Student: What surface does this minibinder cover on its target, a polymerase beta nucleotidyltransferase domain-containing protein?

The target sequence is: MIKIKFSKKQINLFKKLGIETIYLFGSHAQGNPNPLSDFDFGIVLANPEKYKEKTLDIYLKLYDIFTEILPKRYLSQRFKLREHEFDIVFLQFTPISFQFAVIKNGQVLYERDKENRLKYEEYVIKRKADLKYFHDLSFKRLLERIG

The 94-residue starting binder is: MSYEEIMRRIEELIREARKGAGRSPDLAFVYAQAQKLKRSLERRVNLPEEFFDEMQYYYYENQPTDPEIVLRFKQLKRLLIDVHQLLKAERERQ

Backbone model:
């Protein structure tokens, strides 16, 4: 498992960009790297509706930061495959089931405010539980019709 | 990255995605989106920024595991970024 540390300058930029939490997820968080994907970073925004049409600009700034912090031996060895070095994902614009998987299995790399992170995670857990209930109920109704 | 290099890579992605589009809805999606990206570059008009968000939503909803499909989505995402950066730089020079 790789350890990632952010500088004070990078942390200040996260605050300016409205970033609440960054998770590392996927194969690198589990210690089993996928050959096509080395690092996956999940981003939680403080106000996702405010940034909905600006996520590409935020993405590009984060891309520059993560490119600077990745181990240089990693980048030089994979120069021709650079477009597969990492993904940056704005979690609030993905399905709730995916967000749940990230908060359950991912590693927290950055949090602006721990209470805000815990509130976000509680929201995701509650929303996931609501979806499971509806899926289970729908499956029950299907089984009753087949019956 | 130059217009010519980006266009060459978009056209390559279109060709590769087309090979599987008849048998894979995911590759058909990549094929269609790559064609939109090509037209955006040709016309020098950026796609709406929600295009990026919709592509990510599709990908993480379907969560493909086939390495080819994963690769084509990463290529599409990278090319969208490259087109956006090129067109932004061209406007700032004017």
């Amino acid at each position: 498992m790789i350890k990632i540390k952010f500088s004070k300058k990078q942390i200040n930029l996260f605050k300016k960009l409205g970033i609440e939490t960054i998770y590392l997820f996927g194969s690198h968080a589990q210690g089993n790297p996928n050959p096509l994907s080395d690092f996956d970073f999940g981003i939680v925004l403080a106000n996702p509706e405010k940034y909905k049409e600006k996520t590409l600009d935020i993405y590009l700034k984060l891309y520059d930061i993560f490119t600077e912090i990745l181990p240089k031996r990693y980048l030089s060895q994979r120069f021709k495959l650079r477009e597969h070095e990492f993904d940056i994902v704005f979690l609030q614009f993905t399905p709730i089931s995916f967000q749940f998987a990230v908060i359950k299995n991912g590693q927290v790399l950055y949090e602006r405010d721990k209470e805000n992170r815990l509130k976000y995670e509680e929201y995701v857990i509650k929303r996931k539980a609501d979806l499971k209930y509806f899926h289970d109920l729908s499956f029950k109704r299907l089984l009753e019709r087949i019956g | 990255m130059s217009y010519e290099e980006i266009m060459r890579r978009i056209e390559e992605l279109i060709r590769e995605a087309r090979k599987g589009a008849g048998r894979s809805p995911d590759l058909a999606f990549v094929y269609a989106q790559a064609q939109k990206l090509k037209r955006s570059l040709e016309r020098r008009v950026n796609l709406p920024e929600e295009f990026f968000d919709e592509m990510q939503y599709y990908y993480y909803e379907n969560q493909p595991t086939d390495p080819e499909i994963v690769l084509r989505f990463k290529q599409l995402k990278r090319l969208l970024i490259d087109v956006h950066q090129l067109l932004k730089a061209e406007r700032e020079r004017q």

Tutor: It covers a largely hydrophobic patch with charged edges, running from a helical face bearing Leu56 and Tyr59, across a strand with Val89 and Phe90, to a loop with Thr94 and Pro95. The binder mainly uses its third and fourth helices. All structures and binding effects here are computed, not measured.

Student: Does the E49L+Q63Y variant hold on to the target more tightly?

Tutor: Seemingly not; its predicted grip stays similar. Binder Glu49 rests against target Glu53, and binder Gln63 grazes target Phe98. Neither replacement can be placed reliably, so the contacts offer no explanation. The start remains the best design so far.

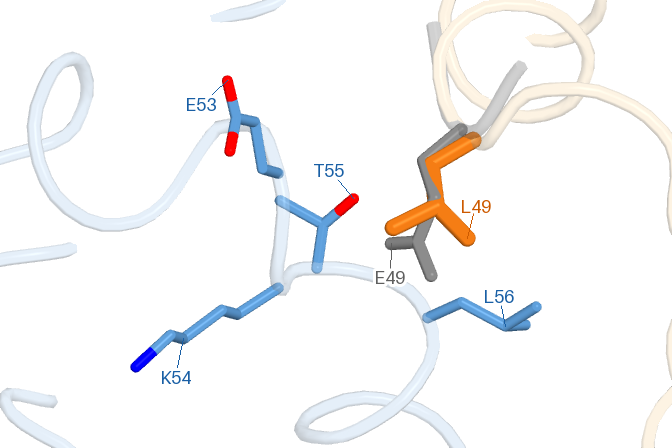
E49L, with the old side chain gray, the new one orange, and target Glu53, Lys54, Thr55 and Leu56 blue. In every panel, a dashed line is a polar contact in that particular model; only those that persist from model to model count as bonds in the text.

Student: Is D53I expected to enhance or reduce affinity?

Tutor: It is expected to enhance it greatly. Binder Asp53, in the third helix, hydrogen-bonds to target Thr55, whereas isoleucine nestles against target Lys52 and Phe93. A hydrophobic side chain probably suits that aromatic ring and the lysine's carbon stem better than a carboxylate does. Binder Glu49 takes up a hydrogen bond to Thr55, although binder Gln56 loses its bond to the target's Ile88 backbone. The edit is carried forward.

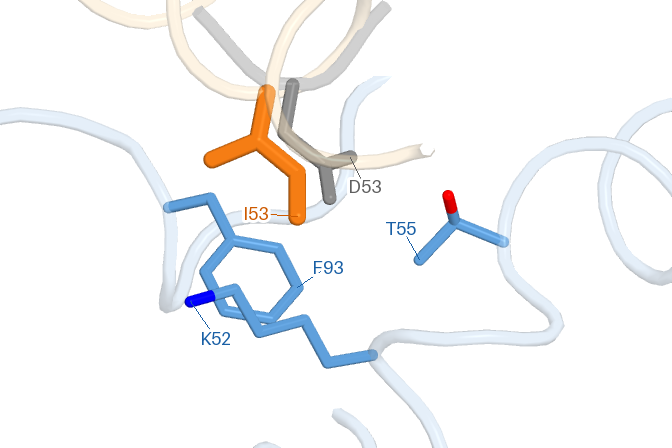
D53I beside target Lys52, Thr55 and Phe93.

Student: What is the expected affinity change for E49H+F52V?

Tutor: A predicted increase. Binder Glu49, in a loop, hydrogen-bonds to target Thr55 and Leu56; histidine bonds to the target's Glu53 backbone and reaches Thr55 through its own backbone. Replacing binder Phe52 with valine keeps target Leu56 and Phe90 and trades Thr55 for Tyr59. The smaller side chain may let the helix settle, since binder Ile53 gains contacts and Gln56 recovers its bond to target Ile88. Both edits are kept, though neither can be credited alone.

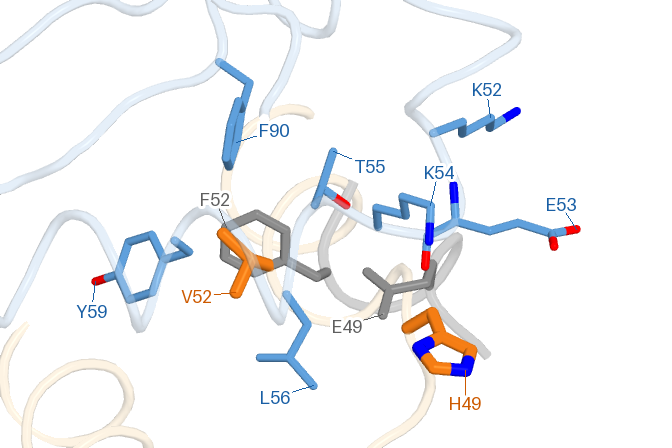
E49H+F52V with target Glu53, Thr55, Leu56, Tyr59 and Phe90.

Student: Does Y57T+Y60R give a tighter hold?

Tutor: Seemingly not; the modelled grip loosens sharply. Binder Tyr57 lies against target Thr94 and Pro95, while threonine bonds to the target's Phe93 backbone. Binder Tyr60 covers target Val89, Thr94 and Phe98; arginine gives up Val89 and forms a salt bridge with target Asp87. That bridge may be poor compensation for an aromatic ring on a hydrophobic patch, but this trial cannot separate the edits. Both are dropped.

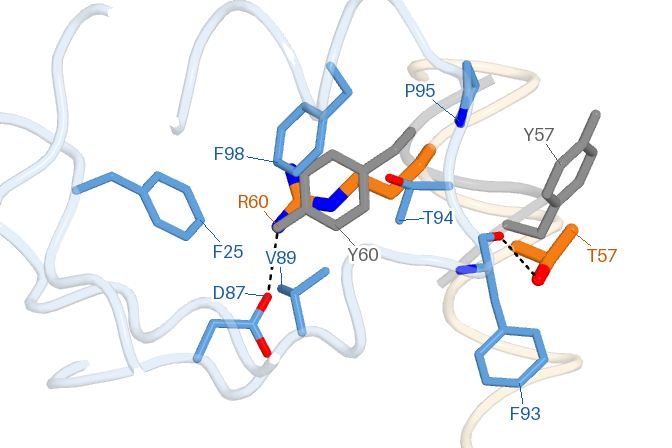
Y57T+Y60R with target Asp87, Val89, Phe93, Thr94, Pro95 and Phe98.

Student: Should we expect Y57D to enhance affinity or reduce it?

Tutor: Neither, by the prediction. Aspartate surrenders the tyrosine's contacts with target Thr94 and Pro95 and only skims Phe93. The ring therefore looks dispensable, although new contacts from binder Arg9 and Arg78 to the like-charged target Arg82 complicate the picture. Tyrosine stays.

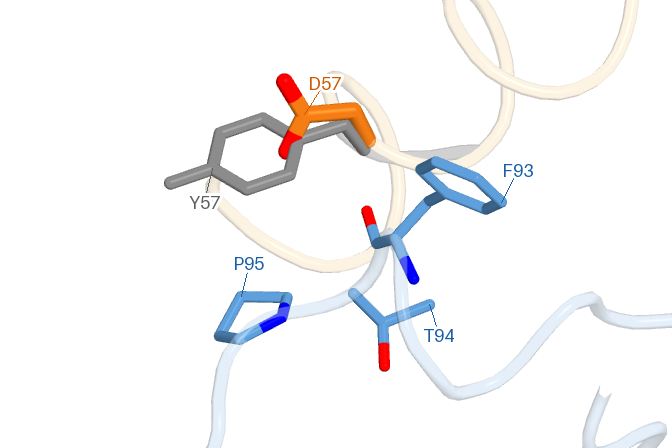
Y57D near target Phe93, Thr94 and Pro95.

Student: What affinity change is expected for L80P?

Tutor: None to speak of is predicted. Binder Leu80, in the fourth helix, brushes target Leu56 and Tyr59, and proline brushes target Leu60 instead. Little packing is at stake, but proline usually disrupts helices, and the contacts don't explain why it seems tolerated. The edit is not kept.

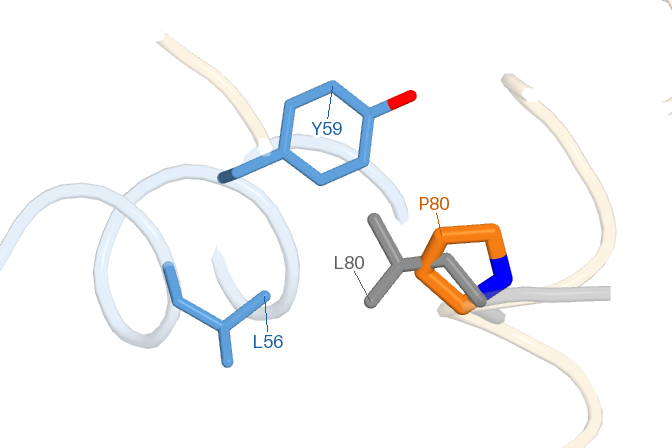
L80P near target Leu56 and Tyr59.

Student: Does V52L+R78A hold on more tightly?

Tutor: Seemingly not; the computed grip stays similar. Leucine keeps the valine's contacts with target Leu56, Tyr59 and Phe90 and adds Thr55, while alanine loses binder Arg78's hydrogen bond to target Tyr63. The binder shifts, gaining a salt bridge from its Asp82 to target Arg82 but losing hydrogen bonds at its His49. Gains and losses may cancel, and the best design so far stands.

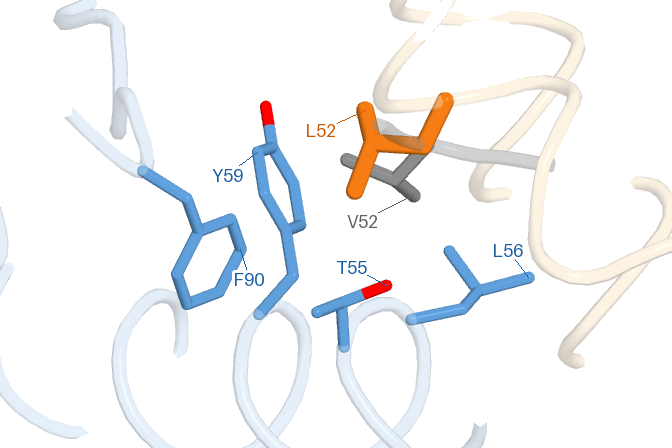
V52L with target Thr55, Leu56, Tyr59 and Phe90.

Student: Is H49S expected to be affinity-enhancing or affinity-reducing?

Tutor: It is expected to be neither. Serine preserves the histidine's interactions with target Glu53 and Thr55 and adds a backbone-to-backbone hydrogen bond with target Leu56. Much of this attachment uses the binder's main chain, which may be why a small polar residue serves equally well. Histidine is retained.

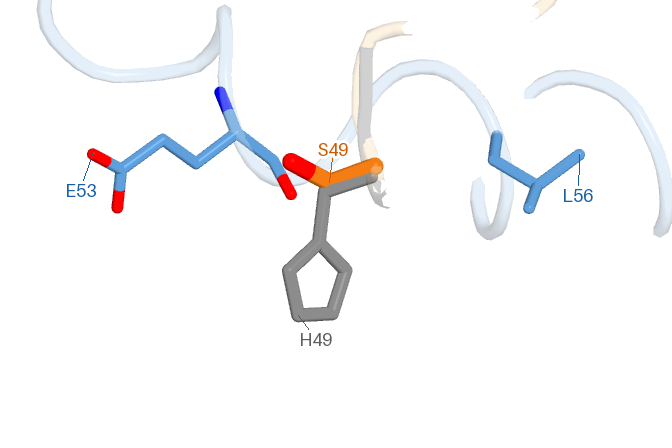
H49S beside target Glu53 and Leu56.

Student: How is affinity expected to change with Y57T+Q75S?

Tutor: It is predicted to rise. Threonine exchanges the tyrosine's packing against target Thr94 and Pro95 for a hydrogen bond to the Phe93 backbone. Neither glutamine nor serine at binder position 75 makes lasting contact. The new bond is a plausible cause, but the edits are not isolated, and both go forward. Threonine's presence here also points to Y60R as the likelier problem in Y57T+Y60R.

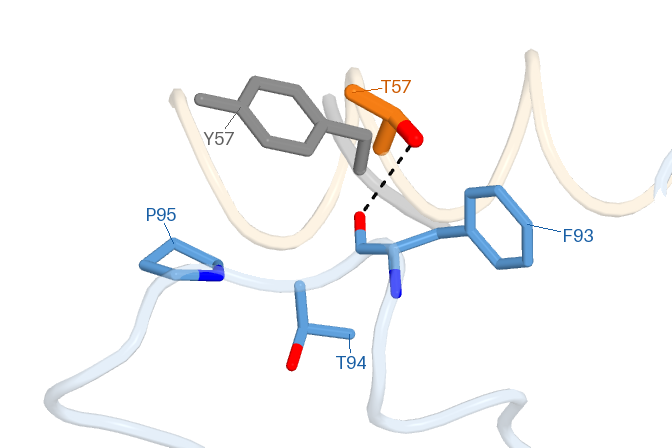
Y57T beside target Phe93, Thr94 and Pro95.

Student: Does the L47R variant grip more tightly?

Tutor: Seemingly not; its predicted hold is far looser. Binder Leu47, in the loop, lightly touches target Leu56, while arginine finds no stable partner. The binder shifts, separating its Val52 from target Tyr59 and its Glu50 from target Lys52. The backbone bond between binder His49 and target Leu56, present in the best design so far, also breaks. Leucine may help position the loop, and it stays.

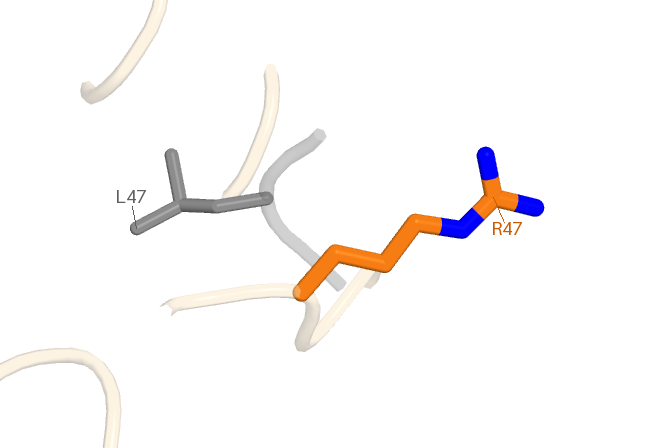
L47R, with the old binder laid onto the new pose and no target residue close enough to draw.

Student: Is Q56M+K74Q expected to enhance or reduce binding?

Tutor: It is expected to reduce it greatly. Binder Gln56 hydrogen-bonds to the backbone of target Ile88 and Phe90. Methionine lies against target Val89 and Phe90 but cannot replace those bonds, probably leaving the strand's polar groups unsatisfied. Binder Lys74 has no consistent contact, while glutamine there meets target Leu36. The lost amide at binder position 56 is the likelier cause, though unproven. Neither edit is kept.

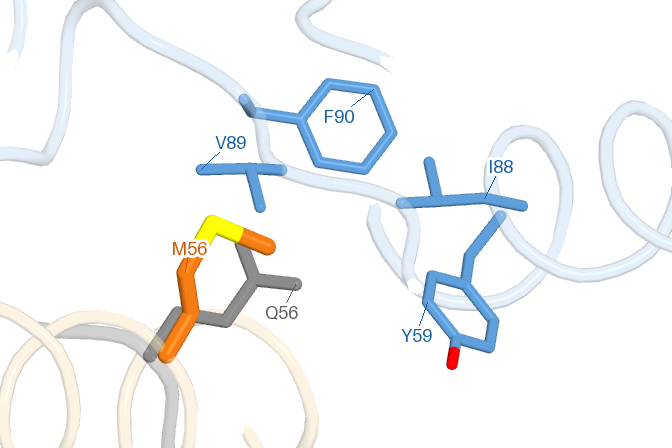
Q56M with target Tyr59, Ile88, Val89 and Phe90.

Student: What is the expected affinity change for E50R+R78K?

Tutor: Essentially none is predicted. Binder Glu50 leans on target Lys52. Arginine keeps that contact and adds a salt bridge to target Glu53, but repulsion from the lysine may offset it. Binder Arg78 only grazes target Tyr63, so little seems lost when its replacement lets go. The best design so far is unchanged.

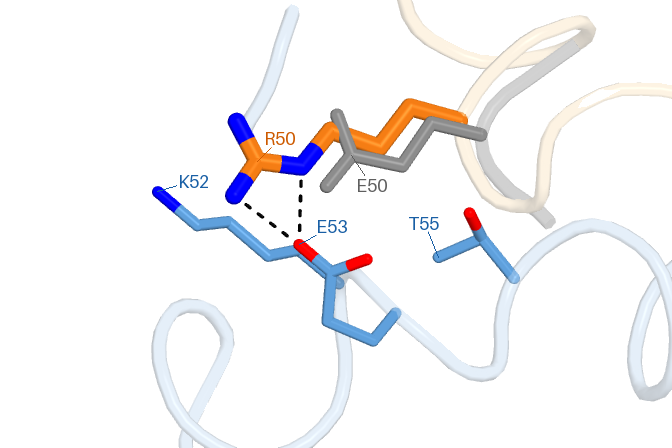
E50R near target Lys52, Glu53 and Thr55.

Student: Does T57F+Y60L hold the target more tightly?

Tutor: Seemingly not; the modelled grip loosens. Phenylalanine covers target Thr94 and Pro95 but forfeits the threonine's bond to Phe93. Leucine keeps the tyrosine's contacts with target Thr94 and Phe98, but swaps Val89 for Pro95. Either loss could matter, and new contacts with target Asn34 apparently fail to compensate. Both edits are dropped.

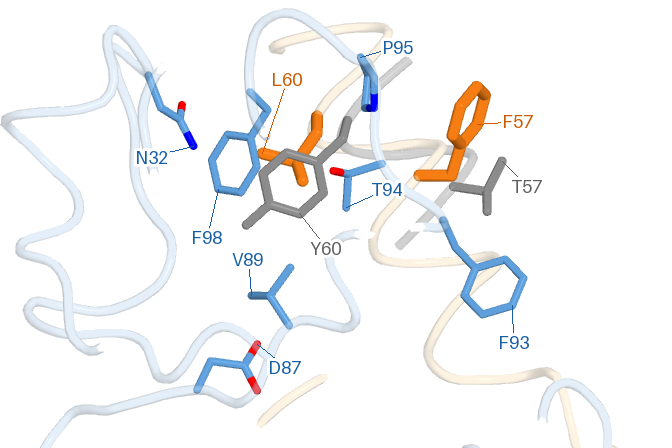
T57F+Y60L with target Val89, Phe93, Thr94, Pro95 and Phe98.

Student: Should L47N+V52F enhance or reduce affinity?

Tutor: It is expected to reduce it. Asparagine loses the leucine's light touch on target Leu56, while phenylalanine meets target Leu56, Tyr59 and Phe90, as valine does. The binder shifts, its His49 rearranges its hydrogen bonds, and its Glu50 and Ile53 leave target Lys52. A polar residue unsettling the loop, added bulk in the helix, or both could be responsible. Neither edit goes forward.

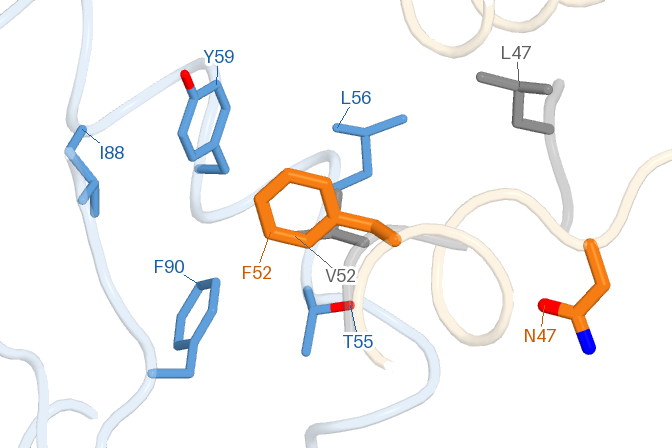
L47N+V52F with target Thr55, Leu56, Tyr59, Ile88 and Phe90.

Student: What affinity change is expected for L47F+I53P?

Tutor: A large predicted decrease. Phenylalanine rests more fully on target Leu56 than leucine does. Proline keeps the isoleucine's contacts with target Thr55 and Phe93 but loses Lys52 and Phe90, and binder His49 loses its backbone bond to target Leu56. Reduced packing and possible helix strain make proline a suspect, though the loop edit may contribute. Both are set aside.

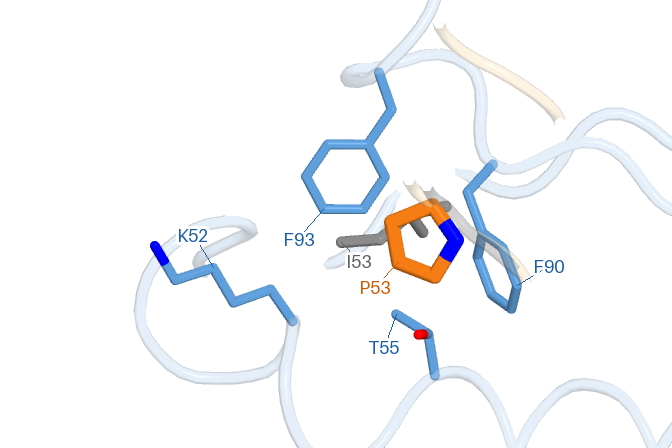
I53P with target Lys52, Thr55, Phe90 and Phe93.

Student: Which design comes out best overall?

Tutor: The one carrying E49H+F52V+D53I+Y57T+Q75S. It is predicted to bind far better than the start, and its interface is modelled with confidence.

Its sequence is: MSYEEIMRRIEELIREARKGAGRSPDLAFVYAQAQKLKRSLERRVNLPHEFVIEMQTYYYENQPTDPEIVLRFKSLKRLLIDVHQLLKAERERQ

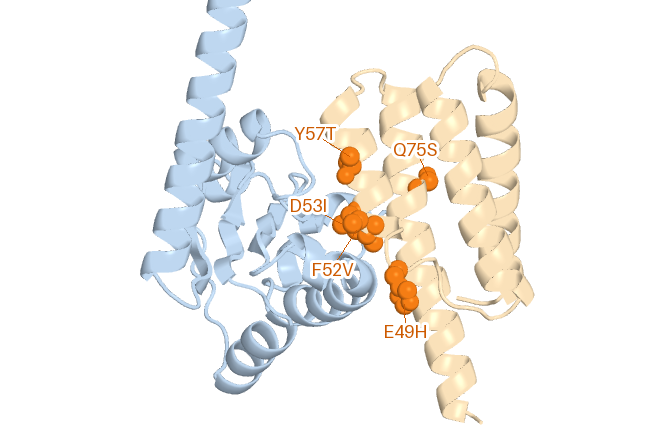
The whole final complex, with the target pale blue, the binder pale orange, and side chains that differ from the start as orange spheres.

Student: What does this target want from a binder?

Tutor: The predictions most clearly favor a hydrophobic side chain, isoleucine, at binder position 53, against target Lys52, Thr55, Phe90 and Phe93. On evidence from paired edits, they also favor valine or leucine at binder position 52, Gln56 bonding to the target's strand, Thr57 bonding to its loop, and Tyr60 covering target Val89, Thr94 and Phe98.

In the binder's loop, they favor keeping Leu47 and accept histidine or serine at 49. The fourth helix contacts the target's helical face but appears tolerant at binder positions 78 and 80.

They argue against binder Asp53 and Arg47 and, less directly, against Pro53, Met56, Asn47, Phe52 or replacing Tyr60. No variant that adds a salt bridge improves predicted binding, so the predictions favor well-fitted hydrophobic packing supported by hydrogen bonds to the target's backbone.